The target was a bacterial antibiotic biosynthesis monooxygenase, and the site was a surface formed by helical residues, a neighbouring strand and a short loop. The binder was an antibody Fv. All structures and binding outcomes here were computed, and none was measured experimentally.

Target sequence: MTHVLAVSTVTDDGAFWQALKKAYAQLPKGAKWKLAVASKDGGKAVNVLTHDSVHSVREFFEAHAGAHATTEYFEADAANAVGLPR

Starting design: VH: QVQLVESGGGVVRPGRSLRLSCAASGFTFSDYSMNWVRQAPGKGLEWVAYINSGGSRIYYRDSVKGRFTISRDDSKNTLYLQMNSLRTEDTAVYYCARTEPADDLIGFFDLGMDVWGLGTTVTVSS VL: DIVMTQSPLSLSVTPGEPASISCRSSQSSSDSDPDVIVDWYLQKPGHSPQLLIYLVSKRASGVPDRFSGSGSGTEYTLKISRVEAEDVGVYYCMQDLIYPYTFGQGTKLEIK

The predicted pose of the binder on its target:
Amino acid sequence: MTHVLAVSTVTDDGAFWQALKKAYAQLPKGAKWKLAVASKDGGKAVNVLTHDSVHSVREFFEAHAGAHATTEYFEADAANAVGLPR
Amino acid sequence: QVQLVESGGGVVRPGRSLRLSCAASGFTFSDYSMNWVRQAPGKGLEWVAYINSGGSRIYYRDSVKGRFTISRDDSKNTLYLQMNSLRTEDTAVYYCARTEPADDLIGFFDLGMDVWGLGTTVTVSS
Amino acid sequence: DIVMTQSPLSLSVTPGEPASISCRSSQSSSDSDPDVIVDWYLQKPGHSPQLLIYLVSKRASGVPDRFSGSGSGTEYTLKISRVEAEDVGVYYCMQDLIYPYTFGQGTKLEIK
Repeated sequence: MTHVLAVSTVTDDGAFWQALKKAYAQLPKGAKWKLAVASKDGGKAVNVLTHDSVHSVREFFEAHAGAHATTEYFEADAANAVGLPR
Repeated sequence: QVQLVESGGGVVRPGRSLRLSCAASGFTFSDYSMNWVRQAPGKGLEWVAYINSGGSRIYYRDSVKGRFTISRDDSKNTLYLQMNSLRTEDTAVYYCARTEPADDLIGFFDLGMDVWGLGTTVTVSS
Repeated sequence: DIVMTQSPLSLSVTPGEPASISCRSSQSSSDSDPDVIVDWYLQKPGHSPQLLIYLVSKRASGVPDRFSGSGSGTEYTLKISRVEAEDVGVYYCMQDLIYPYTFGQGTKLEIK
């Protein structure tokens, strides 16, 4: 399982989080949503998901939220993270 | 022993005010979003208002905007609904309800209402 | 506002037989993706509502596996594979994606 850090610059805050709620309802088998947080102004969001690869998370996340944000994806250093749910 | 207990209902004439309270116990109240839902006699459920765990996001159904105010006091584990300018169509049993967190993402996604109180009755009649 | 329309509005079922309740969401002309998020509630006679299904298809804690939810687009369904006497009450769908949150009008389930 790969931890993926998704860092979004959000263009439509309402539409972005509505899309992510739909995405959460359709999580791929074996995927987990570990963390979700937004800046107070709604312009930035950080999400951490686990799945098979950075590519599989990118495909899933872009399919749901890509129209509402520009997102960068990184493999997260989960072994050295603090505050991530198991 | 998660529990929600509403109070403050009563019989009032149109134009008057009531304040409903909902006392929470058995869970960390500050971690949850909360709702008021009402049910007129013999009728279905109607969502009224929502407040998130931080209190920074508040929404109302259109028919109560400007008249009702939802608030929370996390130090007292209590949810409130201040109802001003009451109308006969506000007559209902009022439930408070807790929103279930998604996979330990407390307060982030608004999921189903997993715990409900027993309700408090508001009757507005001339 | 999204209108949720339930069908049927009442249902009389022989114990042990399946039951199915549908819920249809209205569509906004500005939304190319009509999906909403639907939850299902049961209100037993004389009781507060209780959550059965959330996120379209996930069972709430303690809900028997004879209850299942499904759907997409504008059509959502609650199924009970084998109705039992304790399933009597009024079933409500609700969408909780777009404010204001809205319930269907309810489906009364009775035992024949």

H: and L: mark the binder's heavy and light chains, each numbered sequentially, and target residues carry no prefix.

At the start, CDR-H3 lay against W17, L20 and Y24 of the helix and W33, L35 and A36 of the strand. Salt bridges joined L:D96 to K21, L:D33 to K22 and H:R57 to D13. Each variant was built on and compared with the best design so far, called the reference.

## Variant 1

Predicted affinity following L:D33P/L:D35T/L:D96Y turned out far lower. These aspartates had made backbone hydrogen bonds with K21 or K22, and two had formed salt bridges. The variant could not be placed reliably on the target. Removing three negative charges beside two lysines was a plausible cause.

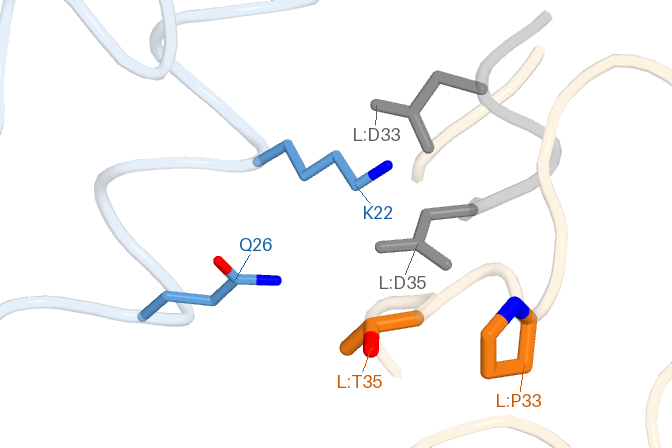
L:D35T and L:D33P are shown near K22 and Q26, with old side chains gray, new ones orange and target residues blue. Throughout, dashed lines are the polar contacts of just the one model drawn; the description keeps to bonds found in a majority of the models.

## Variant 2

Under H:A102K/L:D35Y, the modelled interface became neither stronger nor weaker. H:K102 lost the alanine's contact with Y24, and H:D103 also stopped packing there. L:Y35 kept the backbone hydrogen bond with K22 and leaned on Q26 instead, suggesting that this position could do without its charge.

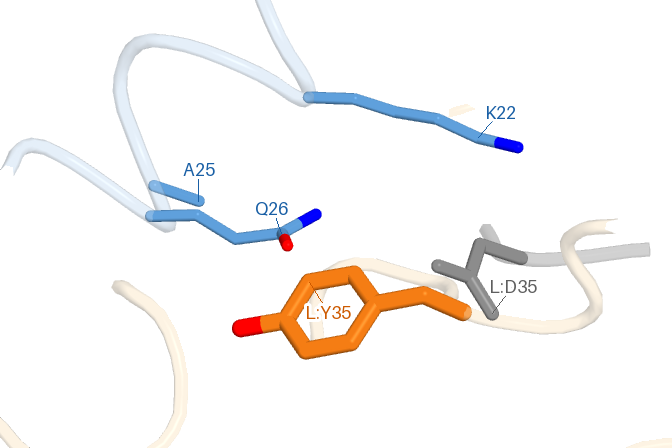
L:D35Y is shown with K22, A25 and Q26.

## Variant 3

For H:F109I/L:L55W, predicted affinity was flat. In CDR-H3, the phenylalanine had touched W17, L20, K21, Y24 and W33, whereas the smaller isoleucine reached only K21 and Y24. In CDR-L2, tryptophan covered Y24 and A25 as leucine had. The contacts did not explain why the lost packing cost so little.

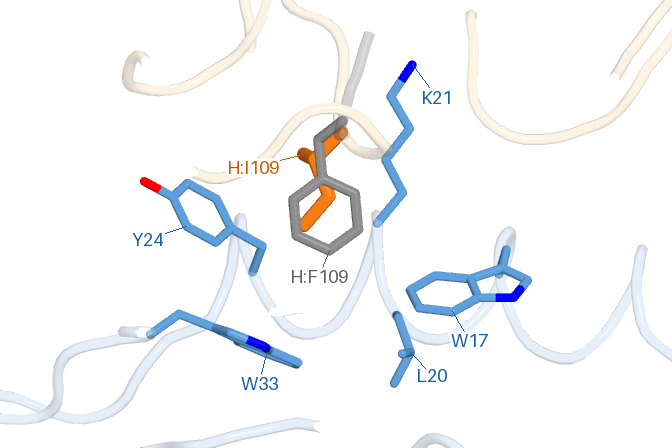
H:F109I is shown among W17, L20, K21, Y24 and W33.

## Variant 4

With L:D33Q/L:I37D/L:L97R, computed binding came out far weaker than for the reference, and no dependable binding arrangement emerged. The changes removed the acid paired with K22 and put charges where two hydrophobic side chains had lain against K21 and K22. Both effects may have contributed.

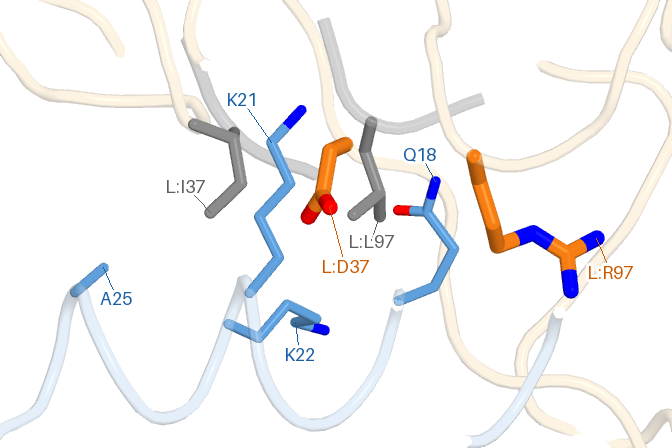
L:L97R and L:I37D are shown with Q18, K21, K22 and A25.

## Variant 5

Carrying H:A102P/H:L105M, the design was predicted to bind more strongly than the reference. Leucine had touched W33 and L35, and the longer, flexible methionine also reached Y24, K34 and A36. Proline kept the alanine's contact with Y24, although H:D103 lost its hydrogen bond and packing there. Broader packing, a stiffer CDR-H3 or both could account for the gain. Both changes were carried forward.

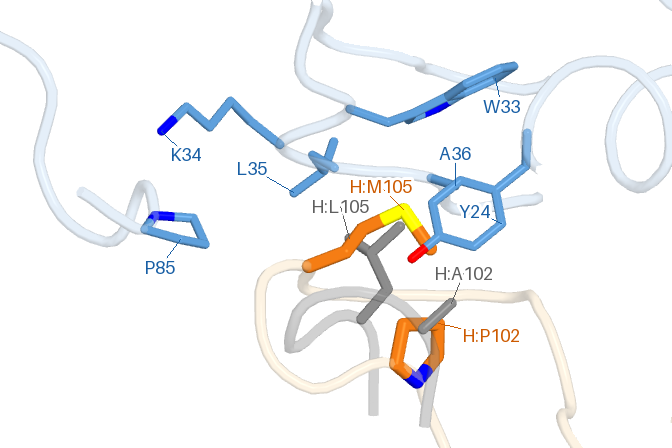
H:L105M and H:A102P are shown with Y24, W33 to A36, and P85.

## Variant 6

Binding was examined for H:M105Y/L:L97P, and the result was a predicted loss. Tyrosine touched L35 and P85 and made a main-chain hydrogen bond with A36, but left Y24 and W33 to H:I106. L:P97 kept the leucine's partners and added a backbone hydrogen bond with Q18, while L:D96 lost its own with K21. Either rearrangement may have been costly.

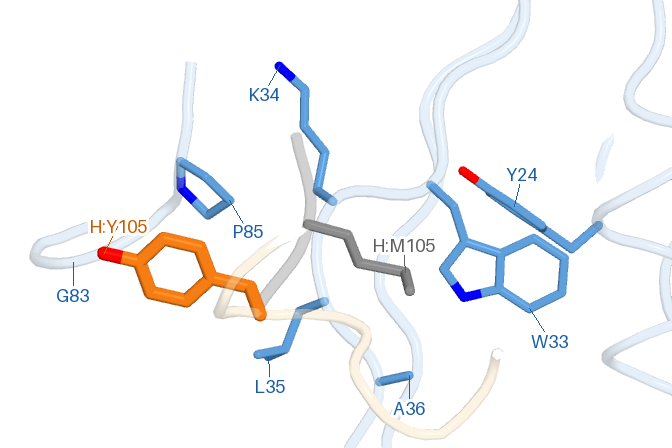
H:M105Y is shown with Y24, W33 to A36, G83 and P85.

## Variant 7

Predicted affinity following H:R57P/H:M105F/L:D33G was essentially unchanged. Phenylalanine retained all the methionine's partners. The salt bridges to D13 and K22 disappeared, while L:P34 gained contact with Q26 and L:I37 with K22. Those bridges appeared dispensable here, though the new packing may have compensated.

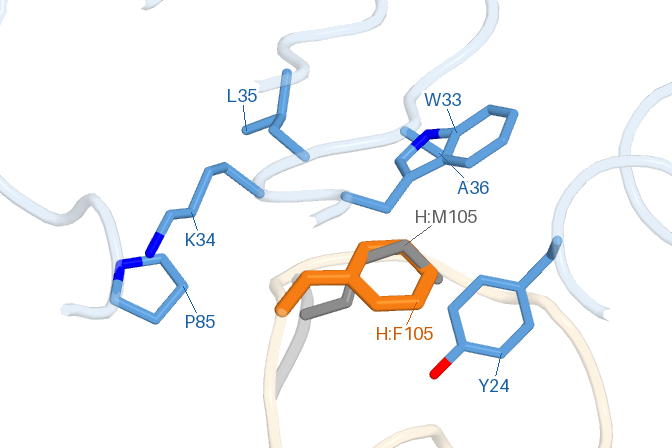
H:M105F is shown with Y24, W33 to A36, and P85.

## Variant 8

Under L:D35W/L:D96Y, the modelled interface became much weaker. Both positions kept their backbone hydrogen bonds, and tryptophan spread over K22, A25 and Q26. Tyrosine rested on K21 but could not replace the salt bridge. H:R57 also lost D13, and H:M105 lost L35 and A36. Since an aromatic at L:35 had been tolerated in variant 2, the missing L:D96 charge was the likelier cause, though it was not isolated.

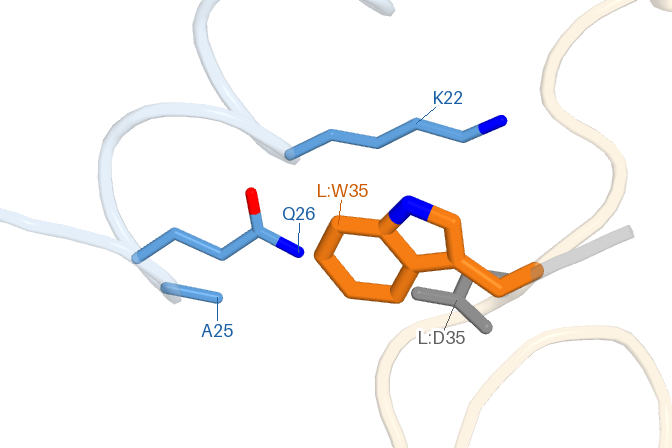
L:D35W is shown with K22, A25 and Q26.

## Variant 9

For H:I106Q/L:I37F, predicted affinity was down. H:I106 had packed against L35 and P85 and made main-chain hydrogen bonds with K34 and A36, whereas glutamine held no lasting contact. The hydrophobic side chain may have kept that backbone aligned with the strand. L:F37 stayed on K21 and added A25, but its bulk could also have contributed.

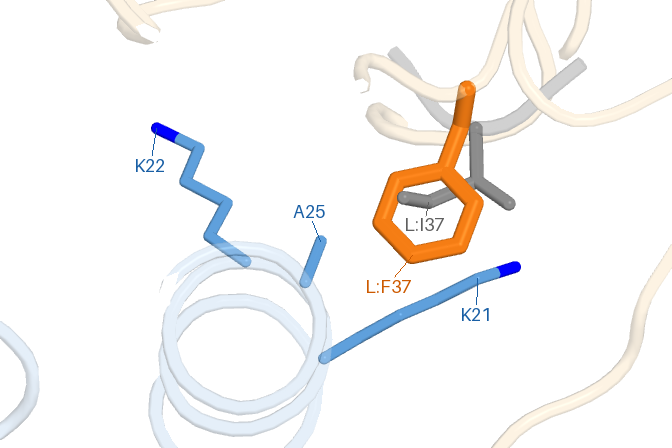
L:I37F is shown with K21, K22 and A25.

## Variant 10

With H:G107F/H:F109Y/L:L97M, computed binding came out far weaker than for the reference. The complex was too uncertain to assign new contacts. Glycine had only grazed A36 and perhaps left no room for a ring, while tyrosine added a hydroxyl to a ring in largely nonpolar surroundings. Methionine replaced a leucine that had covered Q18, K21 and K22.

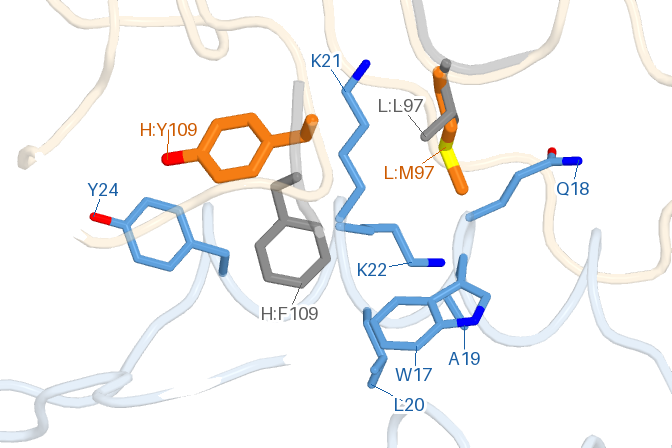
H:F109Y and L:L97M are shown with W17 to K22 and Y24.

## Variant 11

Carrying H:R57K/H:M105I/L:D31N, the design was expected to bind about as well as the reference. Lysine did not keep the D13 salt bridge, isoleucine retained only W33, and L:31 had no persistent contact before or after. A new hydrogen bond from H:D104 to the W33 backbone may have offset the reduced packing.

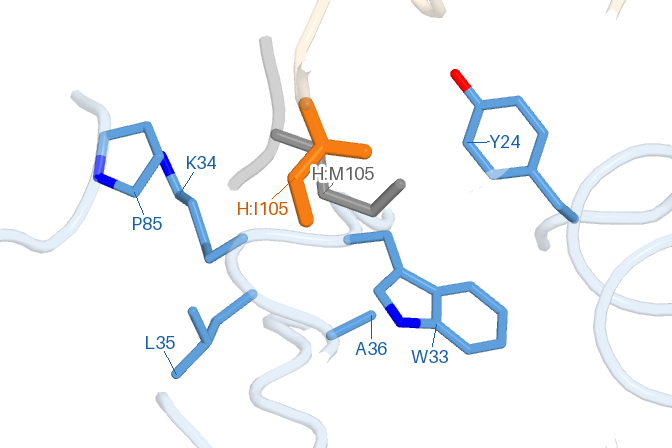
H:M105I is shown with Y24, W33 to A36, and P85.

## Variant 12

Binding was examined for H:F109R/L:L97V/L:I98V, and the prediction was a loss relative to the reference. Arginine gave up the phenylalanine's broad packing and merely brushed K21. L:V97 lost K21, and L:98 remained marginal at Q18. Given the tolerance of isoleucine in variant 3, a positive charge at H:109 probably suited this hydrophobic patch beside a lysine poorly.

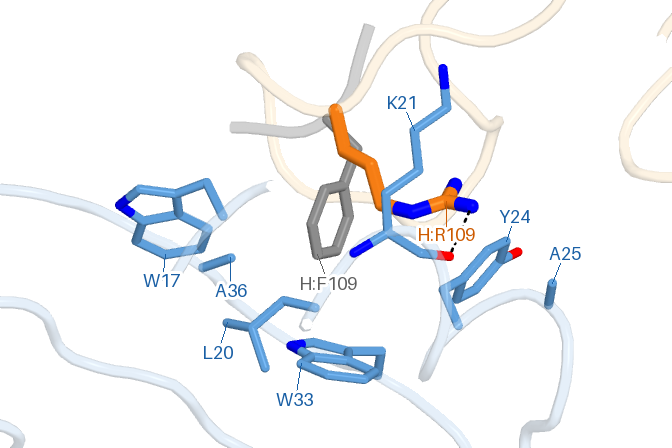
H:F109R is shown with W17, L20, K21, Y24 and W33.

## Variant 13

Predicted affinity following H:R57K/H:M105L turned out about the same. The D13 salt bridge was again absent, and leucine held Y24, W33 and L35 but not K34 or A36. Restoring the original leucine at no evident cost cautioned against crediting variant 5 to methionine alone.

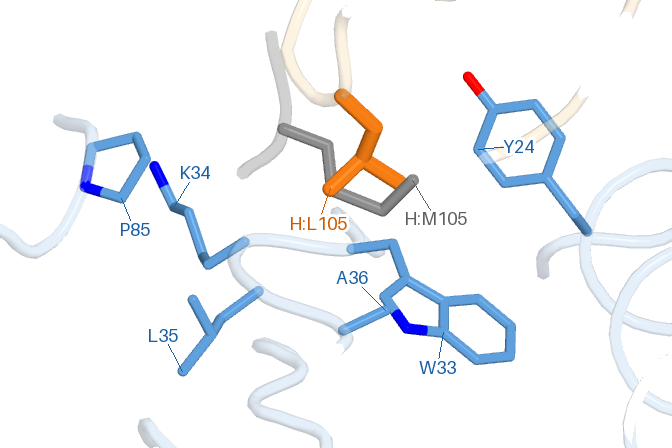
H:M105L is shown with Y24, W33 to A36, and P85.

## Variant 14

Under H:P101I/L:D35S, the modelled interface became stronger. Neither residue at H:101 had a stable target contact, and serine kept the aspartate's backbone hydrogen bond with K22. L:I37 gained packing on K22, but that had also occurred without improvement, so the contacts left the gain unexplained. Both changes entered the reference.

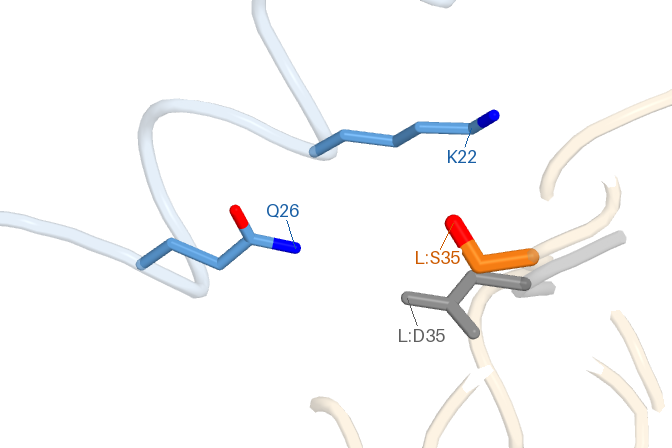
L:D35S is shown with K22 and Q26.

## Variant 15

For H:D104L/H:F108L, predicted affinity dropped. H:L104 settled on P85, which the aspartate had only skimmed. H:L108 kept W17 and added V37 but lost the main-chain hydrogen bond with A36. H:I106 lost its bond with K34, and H:M105 lost K34 and L35, suggesting that CDR-H3 had loosened from the strand.

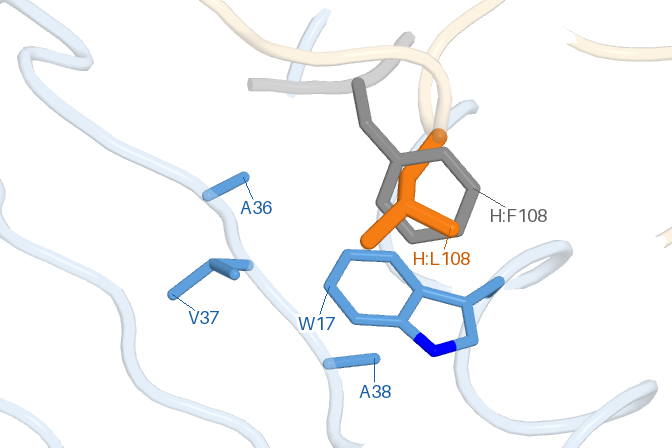
H:F108L is shown with W17, A36, V37 and A38.

## Variant 16

With H:R57K/L:D31N/L:I37V, computed binding came out stronger than for the reference. H:R57 had by now only fleeting contact with D13 and S39, and lysine formed a salt bridge with D13. Valine kept K21 but released K22, and L:N31 still made no regular contact. The bridge may have helped, although the same lysine had not formed it in variants 11 and 13. All three changes were kept.

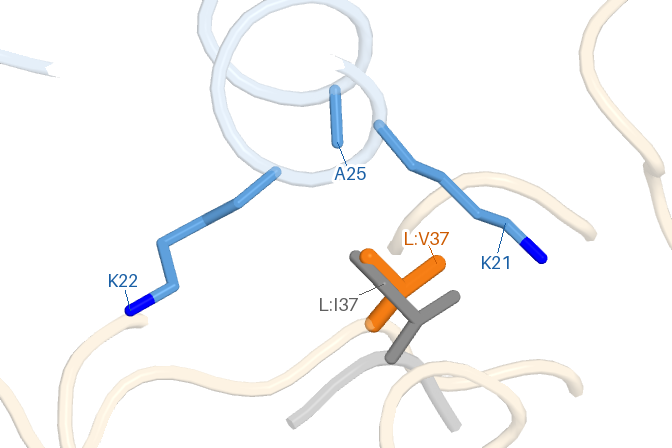
L:I37V is shown with K21, K22 and A25.

## Best design

Variant 16 was the best overall and was predicted to bind far better than the start, with a confidently modelled interface. It carried H:R57K/H:P101I/H:A102P/H:L105M and L:D31N/L:D35S/L:I37V.

Final design: VH: QVQLVESGGGVVRPGRSLRLSCAASGFTFSDYSMNWVRQAPGKGLEWVAYINSGGSKIYYRDSVKGRFTISRDDSKNTLYLQMNSLRTEDTAVYYCARTEIPDDMIGFFDLGMDVWGLGTTVTVSS VL: DIVMTQSPLSLSVTPGEPASISCRSSQSSSNSDPSVVVDWYLQKPGHSPQLLIYLVSKRASGVPDRFSGSGSGTEYTLKISRVEAEDVGVYYCMQDLIYPYTFGQGTKLEIK

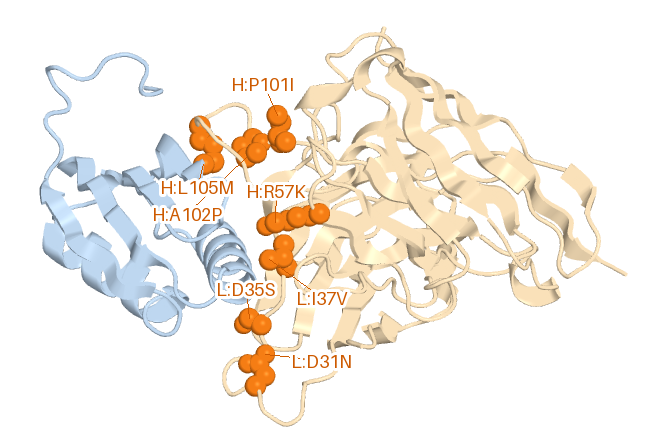
The whole final complex is shown with the target pale blue, the binder pale orange and side chains that differ from the start as orange spheres.

## What the predictions favored

Because changes always came in groups, preferences at single positions remained inferences. On the hydrophobic surface spanning helix and strand, the predictions favored nonpolar CDR-H3 side chains. H:P102 lay on Y24, H:F109 reached from W17 to W33, and H:I106 paired its backbone with K34 and A36. H:105 accepted methionine, leucine, isoleucine or phenylalanine.

Around K21 and K22, they favored an acid at L:96, backbone hydrogen bonds involving H:110, L:33 and L:35, and aliphatic packing from L:V37 and L:L97. Serine sufficed at L:35, and the salt bridges from L:33 and H:57 appeared less essential than that from L:96.

The predictions argued against stripping the light chain's acids together, placing charge or bulk at L:37, or replacing L:L97. In CDR-H3, they disfavored polar or charged side chains at H:106 and H:109, tyrosine at H:105, and changes at H:104, H:107 or H:108 that risked pulling the loop off the strand.